# Designing a minibinder against a clostridial HRDC domain

The site on this target, an HRDC domain-containing protein from an unclassified Clostridium, poses a mixed chemical problem. An exposed tyrosine and methionine lie beside amide, hydroxyl and charged groups, so a binder has to cover nonpolar surface while supplying partners for the polar atoms it buries. All structures and binding effects reported here were computed, and none was measured.

Target sequence: MIKNNPKSKEELLNIKGIGKVKVDKYGDEILEAISRNDPKEKLHLALKEYRYNKSKAEEIQAYMVFTNDVLNQIVEKCPKNQDELIIIKGLGKVKIDKYGNDILEIVKRYNEI

Starting binder, 67 residues: SVRLTDDDREDLEDAKKDLREKIKNGMSASEALREVMKAIAETMANPEKVRLFEVELRELIKEILSQ

The predicted pose of the binder on its target:
Amino acid sequence: MIKNNPKSKEELLNIKGIGKVKVDKYGDEILEAISRNDPKEKLHLALKEYRYNKSKAEEIQAYMVFTNDVLNQIVEKCPKNQDELIIIKGLGKVKIDKYGNDILEIVKRYNEI
Amino acid sequence: SVRLTDDDREDLEDAKKDLREKIKNGMSASEALREVMKAIAETMANPEKVRLFEVELRELIKEILSQ
Repeated sequence: MIKNNPKSKEELLNIKGIGKVKVDKYGDEILEAISRNDPKEKLHLALKEYRYNKSKAEEIQAYMVFTNDVLNQIVEKCPKNQDELIIIKGLGKVKIDKYGNDILEIVKRYNEI
Repeated sequence: SVRLTDDDREDLEDAKKDLREKIKNGMSASEALREVMKAIAETMANPEKVRLFEVELRELIKEILSQ
């Protein structure tokens, strides 16, 4: 039983029922599928899509919605309420007022609670 | 020293595009730089990266004005 998703072929070999032959043959595909189903990767993609849609709707560039630095902090910290959004550096009050509730809803959707 | 990551360079390319469009649409280079840098400073926590962005954007302005 793996507590963390395997990120390499060596870690795949730790999974019961997966031998070296299967890892050599299918390992890259297995690792890609695991990464694609990772909740943090799903959250990252959802926030990128949200930012793109907002940038298009407001006719501004994506960095003006929020930078990748802010986006990565949201994925890492998984804020659950506006008080936790305030802690994210580079996400000021104006942006929290404008995008905060949408960000929190997206985080909730992918946090599996 | 601080280096720009691939994620930072993606943001920088968006900022460069924004700067080009502002100048193309008639904004002065100095006003366009000021607006783009204000937006960057409001969303980046690391001031050293903000300064690196400014250096890159000023180089872009030199290229635009030399055409």

In the starting model, the binder's first helix ran past target Lys48, Gln61, Tyr63, Thr67, Asn68 and Asn72. Its second helix and the following loop met target Tyr63, Met64, Thr67, Lys89 and Lys95. Each trial made two replacements in the binder and was compared with the running best, initially this design.

Trial 1. Serine in place of Ala39, with valine in place of Ala45, seemed to hurt predicted binding. The alanines had rested against target Tyr63 and Met64, and against target Lys89, respectively. The variant had no reliable pose, leaving its contacts unknown. A hydroxyl on a nonpolar patch or a branched side chain in the loop could have been responsible.

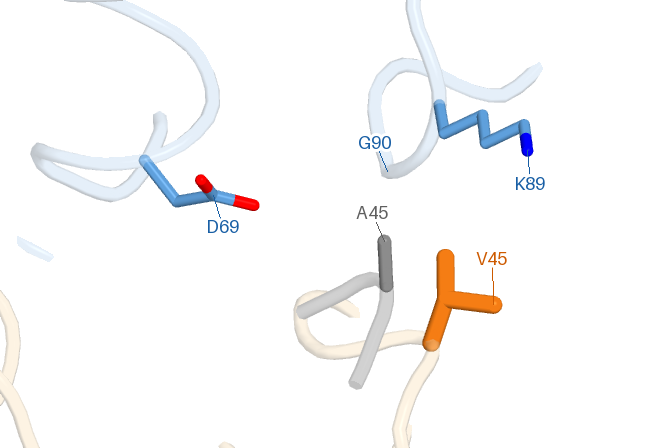
Valine in place of binder Ala45 near target Asp69, Lys89 and Gly90, with the old side chain gray, the new one orange and target residues blue. Throughout, dashed lines are the polar contacts of just the one model drawn; a bond that most other predictions lack is treated as absent in the text.

Trial 2. With glutamate in place of Asp11 and asparagine in place of Ala39, the binder was predicted to bind far less strongly. Asp11 had lain against target Thr67 and hydrogen-bonded to both the backbone and side chain of target Asn68. No dependable pose emerged. Glutamate kept the charge but may have overreached, while asparagine made a nonpolar contact position polar.

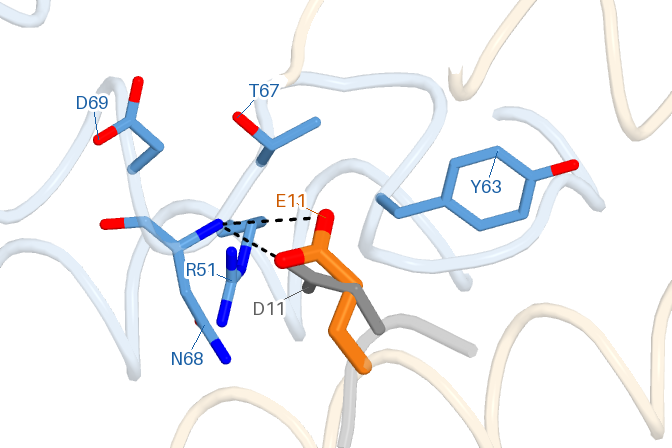
Glutamate in place of binder Asp11, with target Arg51, Tyr63, Thr67, Asn68 and Asp69.

Trial 3. Glutamine in place of Glu10 and serine in place of Ile40 weakened predicted binding. Glu10 had formed a salt bridge with target Lys48 and a hydrogen bond with target Asn68, and Ile40 had touched target Tyr63. The complex could not be modelled with confidence, but a neutral amide cannot form that salt bridge, and serine offers a ring little cover.

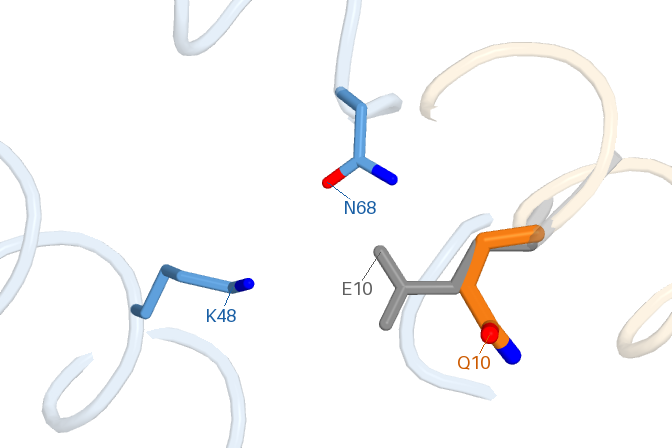
Glutamine in place of binder Glu10, with target Lys48 and Asn68.

Trial 4. The computed verdict on histidine in place of Asp7 and methionine in place of Asp18 was much worse binding. Asp7 had hydrogen-bonded to target Asn72 and, through its backbone, to target Asn68. Asp18 had hydrogen-bonded to target Tyr63. The variant's placement was uncertain, though both replacements removed a short hydrogen-bond acceptor.

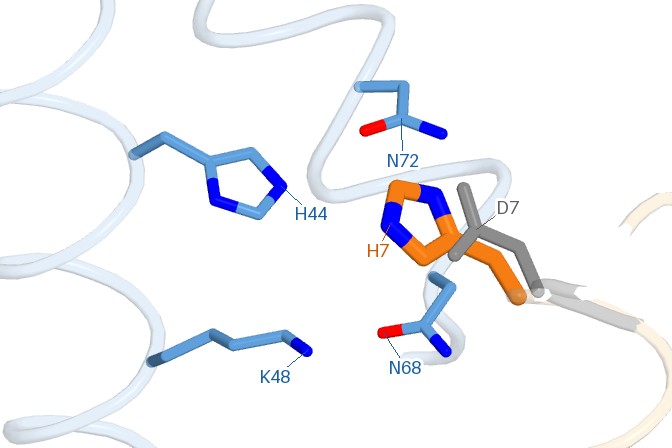
Histidine in place of binder Asp7, laid onto the earlier design's pose, with target His44, Lys48, Asn68 and Asn72.

Trial 5. Following the introduction of isoleucine in place of Glu10 and valine in place of Asp11, the binder was expected to bind far more weakly. No trustworthy pose resulted. Hydrocarbon side chains could reproduce neither the salt bridge to target Lys48 nor the side-chain hydrogen bonds to target Asn68, which probably explained the decline.

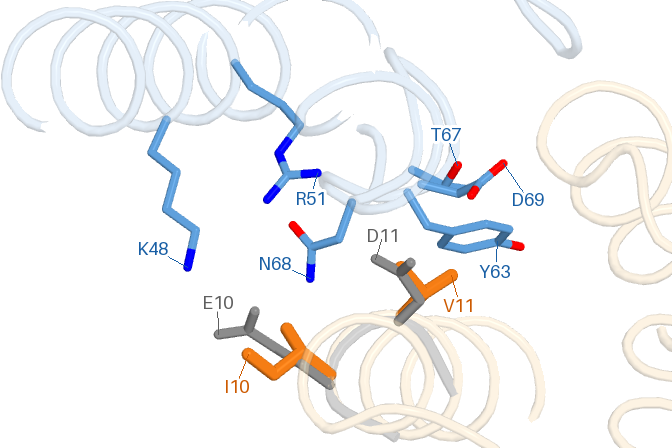
Isoleucine and valine in place of binder Glu10 and Asp11, laid onto the earlier pose, with target Lys48, Arg51, Thr67 and Asn68.

Trial 6. Arginine in place of Glu10, with glutamate in place of Asp11, brought a steep decline in predicted affinity from the running best. The binding geometry was unresolved. In the old pose, arginine would have faced the like charge of target Lys48, and the longer acid might have fitted target Asn68 poorly.

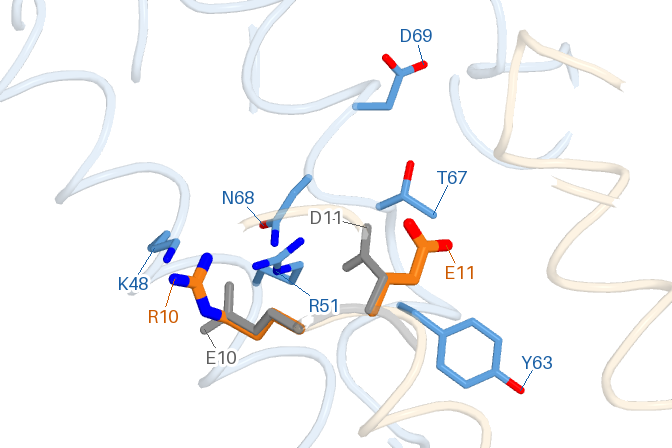
Arginine and glutamate in place of binder Glu10 and Asp11, laid onto the earlier pose, with target Lys48, Arg51, Thr67 and Asn68.

Trial 7. Leucine in place of Glu10 and arginine in place of Glu42 appeared to harm modelled binding. The variant found no convincing pose. Glu42 had only grazed target Gly90, so the loss of Glu10's salt bridge was the likelier cause, although the arginine could have contributed.

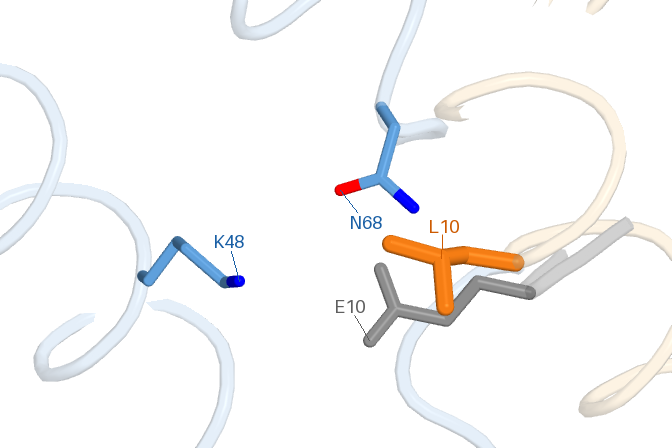
Leucine in place of binder Glu10, with target Lys48 and Asn68.

Trial 8. Given histidine in place of Met44 and glycine in place of Ala45, the binder was predicted to bind more strongly. Met44 had scarcely reached target Thr67 and Gly90, whereas His44 settled against target Thr67 and Asp69. Gly45 gave up alanine's contact with target Lys89 and made a backbone hydrogen bond to target Asp69. Binder Thr43 also gained a hydrogen bond to the backbone of target Tyr63 and contact with target Phe66, although binder Asp8 came near the like charge of target Asp69. Glycine's flexibility may have let the loop seat better, but neither replacement was tested alone. Both were carried forward.

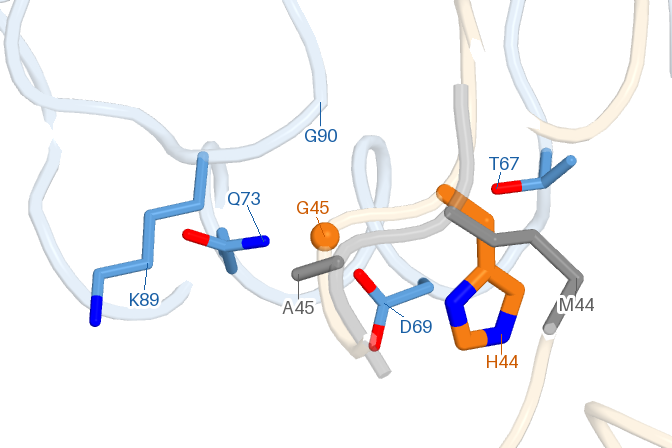
Histidine and glycine in place of binder Met44 and Ala45, with target Thr67, Asp69, Gln73, Lys89 and Gly90.

Trial 9. Asparagine in place of Asp11 and phenylalanine in place of Gly45 greatly weakened computed binding. There was no reliable complex to inspect. Asparagine preserved size but removed the charge facing target Asn68, and phenylalanine may have disturbed the loop's backbone bond to target Asp69.

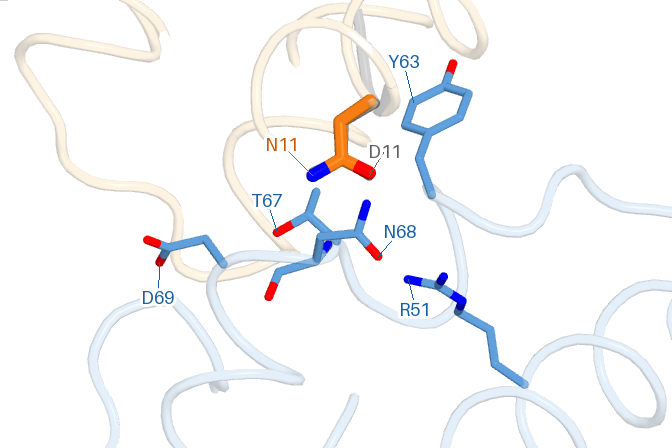
Asparagine in place of binder Asp11, laid onto the earlier pose, with target Arg51, Tyr63, Thr67, Asn68 and Asp69.

Trial 10. For phenylalanine in place of Ala39 and alanine in place of Thr43, the predicted verdict was worse binding. Phe39 still lay against target Tyr63 and Met64, and binder Asp18 gained contact with the latter. Thr43 had hydrogen-bonded to target Tyr63 and Thr67 and touched target Phe66, but Ala43 merely brushed target Thr67, Val70 and Gly90. Those lost bonds were a plausible cause, whether the smaller alanine forfeited them or the bulky ring shifted the helix.

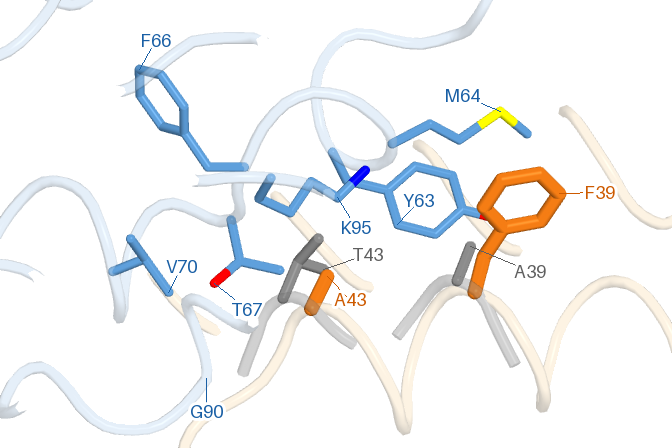
Phenylalanine and alanine in place of binder Ala39 and Thr43, with target Tyr63, Met64, Phe66 and Thr67.

Trial 11. After glutamate was put in place of Asp18 and phenylalanine in place of Glu42, the binder was expected to bind much more weakly. Its pose was uncertain. The longer acid may have misplaced the hydrogen bond to target Tyr63, while phenylalanine added bulk and removed a negative charge near target Lys95.

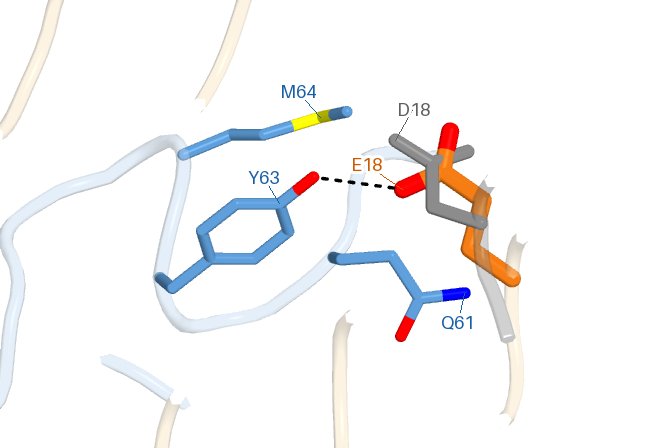
Glutamate in place of binder Asp18, with target Gln61, Tyr63 and Met64.

Trial 12. Histidine in place of Asp7 and methionine in place of Asp18, now on the running best from trial 8, gave a large drop in predicted affinity. As in trial 4, no credible pose formed. The revised loop apparently could not compensate for disturbing the contacts with target Asn72 and Tyr63.

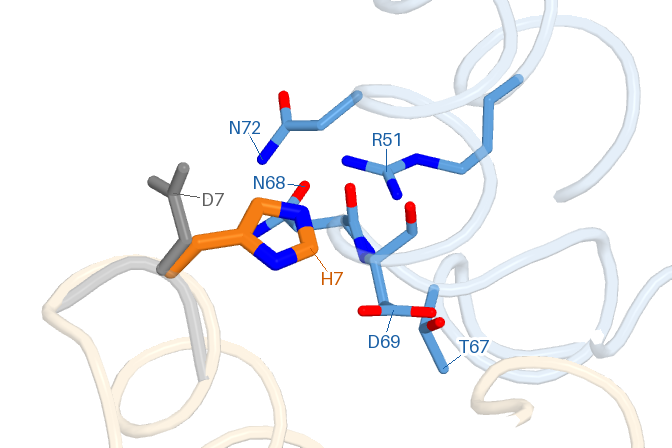
Histidine in place of binder Asp7, laid onto the earlier pose, with target Arg51, Thr67, Asn68, Asp69 and Asn72.

Trial 13. Serine in place of Asp7, with glutamine in place of Gly45, seemed to hurt predicted binding badly. The variant could not be placed reliably. Serine may have been too short to reach target Asn72, and glutamine may have restricted the loop beside target Asp69.

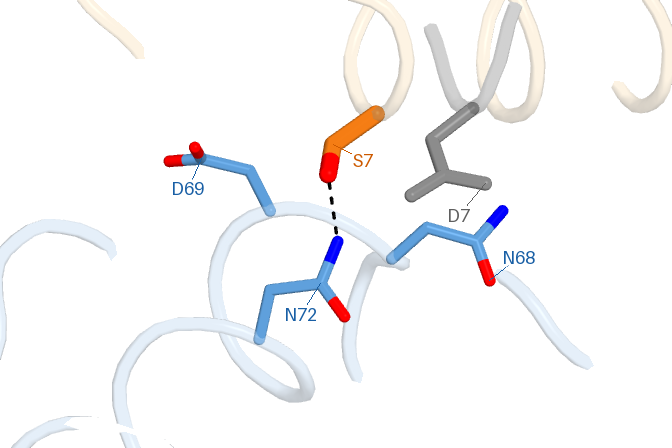
Serine in place of binder Asp7, with target Asn68, Asp69 and Asn72.

Trial 14. With histidine in place of Asp18 and asparagine in place of Thr43, the binder was predicted to hold the target more strongly. His18 kept contact with target Gln61 and Tyr63, including the hydrogen bond to the tyrosine, and added target Met64. Asn43 lost threonine's contacts with target Tyr63 and Phe66, but retained a backbone bond to target Thr67, touched target Met64 and hydrogen-bonded to target Lys95. Both residues thus appeared to cover the methionine while keeping polar partners. The pair was carried forward, their separate contributions unknown.

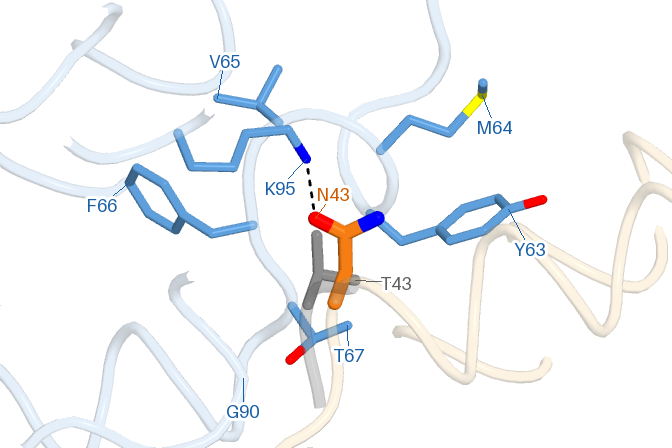
Asparagine in place of binder Thr43, with target Tyr63, Met64, Phe66, Thr67 and Lys95.

Trial 15. Asparagine in place of Asp11 and aspartate in place of Glu42 sharply weakened modelled binding. No dependable pose was obtained. Glu42 had been peripheral and its charge was preserved, so suspicion fell mainly on the neutral amide at position 11, where a carboxylate had accepted a hydrogen bond from the backbone of target Asn68.

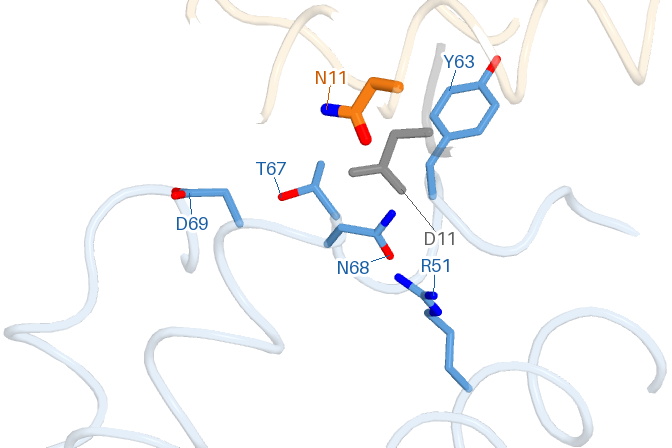
Asparagine in place of binder Asp11, with target Arg51, Tyr63, Thr67, Asn68 and Asp69.

Trial 16. The computed verdict on leucine in place of Asp14 and tyrosine in place of His44 was far worse binding. Asp14 had only skimmed target Gln61, Ala62 and Tyr63 in the running best, while His44 had sat against target Thr67 and Asp69. The larger ring may have crowded that spot, but without a reliable pose the leucine could not be excluded.

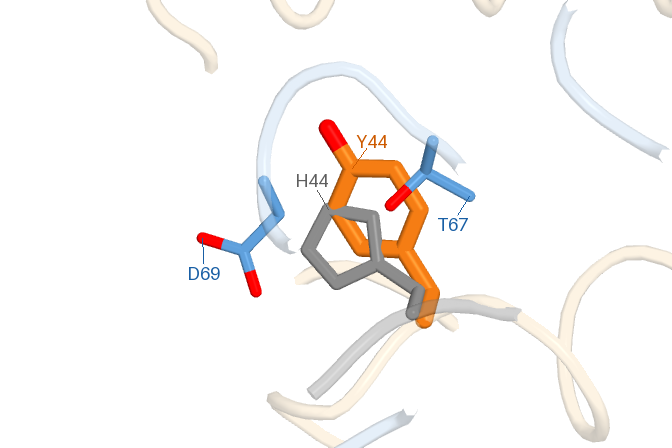
Tyrosine in place of binder His44, with target Thr67 and Asp69.

Trial 17. Following the introduction of phenylalanine in place of Glu42 and tyrosine in place of His44, the binder was expected to bind far more weakly. The geometry was again unresolved. The shared tyrosine suggested a poor fit at target Thr67 and Asp69, although the phenylalanine had also featured in a large decline, in trial 11.

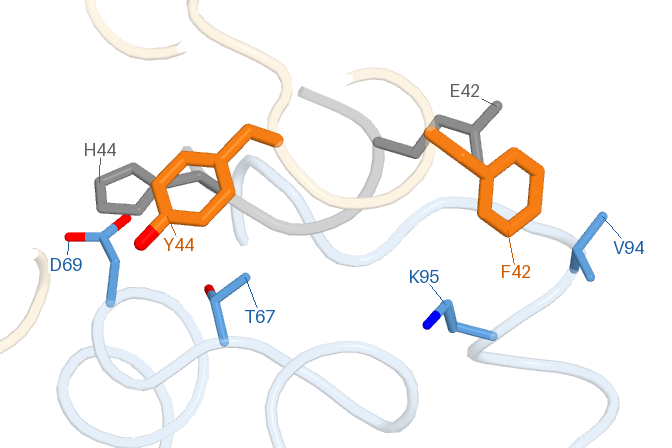
Phenylalanine and tyrosine in place of binder Glu42 and His44, with target Thr67, Asp69, Val94 and Lys95.

Trial 18. Glutamine in place of Asp11, with asparagine in place of His44, left predicted affinity far below the running best. No convincing complex emerged. Glutamine changed both length and charge beside the backbone of target Asn68, and asparagine lacked the ring that had covered target Thr67 and Asp69.

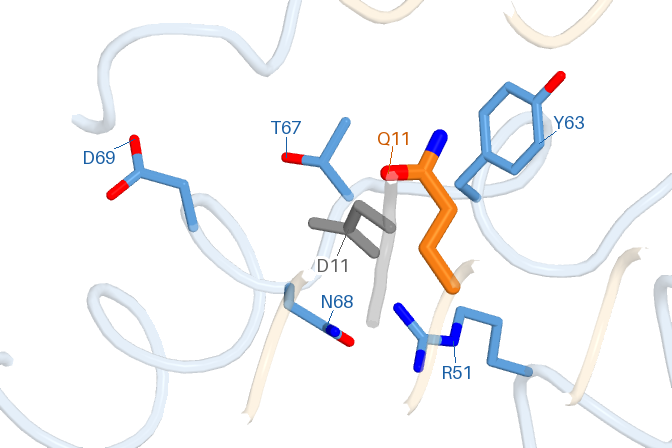
Glutamine in place of binder Asp11, with target Arg51, Tyr63, Thr67, Asn68 and Asp69.

Trial 19. Methionine in place of Lys16 and leucine in place of Ile40 seemed to help predicted binding. Position 16 had no lasting target contact before or after, and Leu40 touched target Tyr63 as isoleucine had, so direct contacts did not explain the gain. Elsewhere, binder Asp11 added a hydrogen bond to the backbone of target Asp69, binder Asp14 gained hydrogen bonds to target Gln61, and binder Asp8 no longer lay close to target Asp69. A small adjustment of the helices may have been responsible. Both replacements were kept.

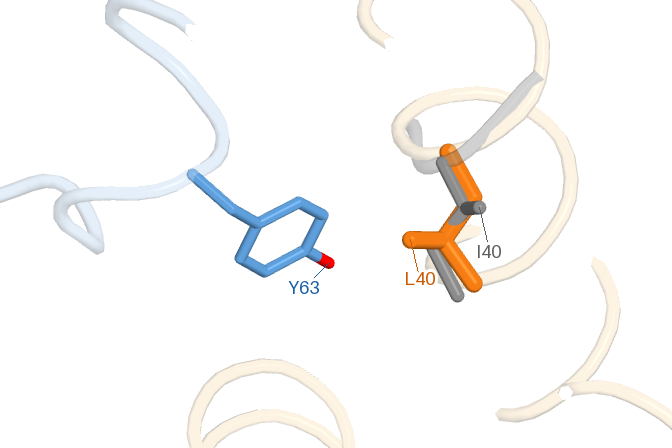
Leucine in place of binder Ile40, with target Tyr63.

The design from trial 19 was the best overall, with a confidently modelled interface and far better predicted binding than the start. It carried Met16, His18, Leu40, Asn43, His44 and Gly45.

Final binder: SVRLTDDDREDLEDAMKHLREKIKNGMSASEALREVMKALAENHGNPEKVRLFEVELRELIKEILSQ

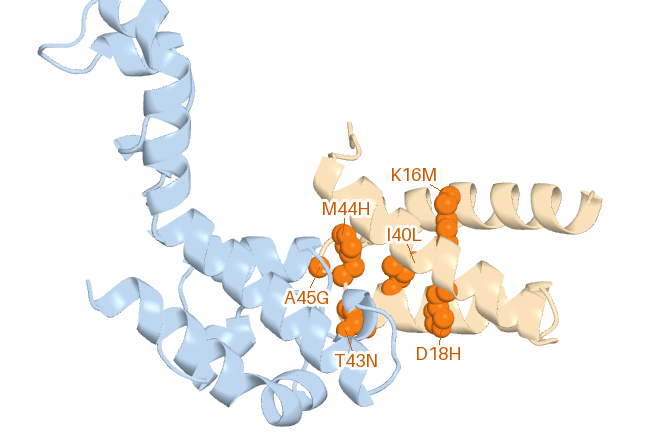
The whole final complex, with the target pale blue, the binder pale orange and side chains that differ from the start as orange spheres.

Because replacements came in pairs, preferences at single positions remained inferences. On the binder's first helix, the predictions favored acids: Asp7 for target Asn68 and Asn72, Glu10 for target Lys48, and Asp11 for the backbone of target Asn68 and Asp69. Every trial that replaced Asp11 fared far worse, even with glutamate or asparagine. Binder Asp14 added hydrogen bonds along target Gln61, Ala62 and Tyr63.

Around target Tyr63 and Met64, they favored compact nonpolar residues at binder positions 15, 39 and 40 (alanine, alanine and leucine), together with a hydrogen-bonding histidine at 18. Asparagine at 43 linked target Met64, Thr67 and Lys95, and histidine at 44 followed by glycine at 45 fitted target Thr67 and Asp69.

The predictions argued against removing the acids at binder positions 7, 10 and 11, placing polar side chains at 39 or 40, trimming 43 to alanine, exchanging His44 for tyrosine or asparagine, or adding bulk at 45.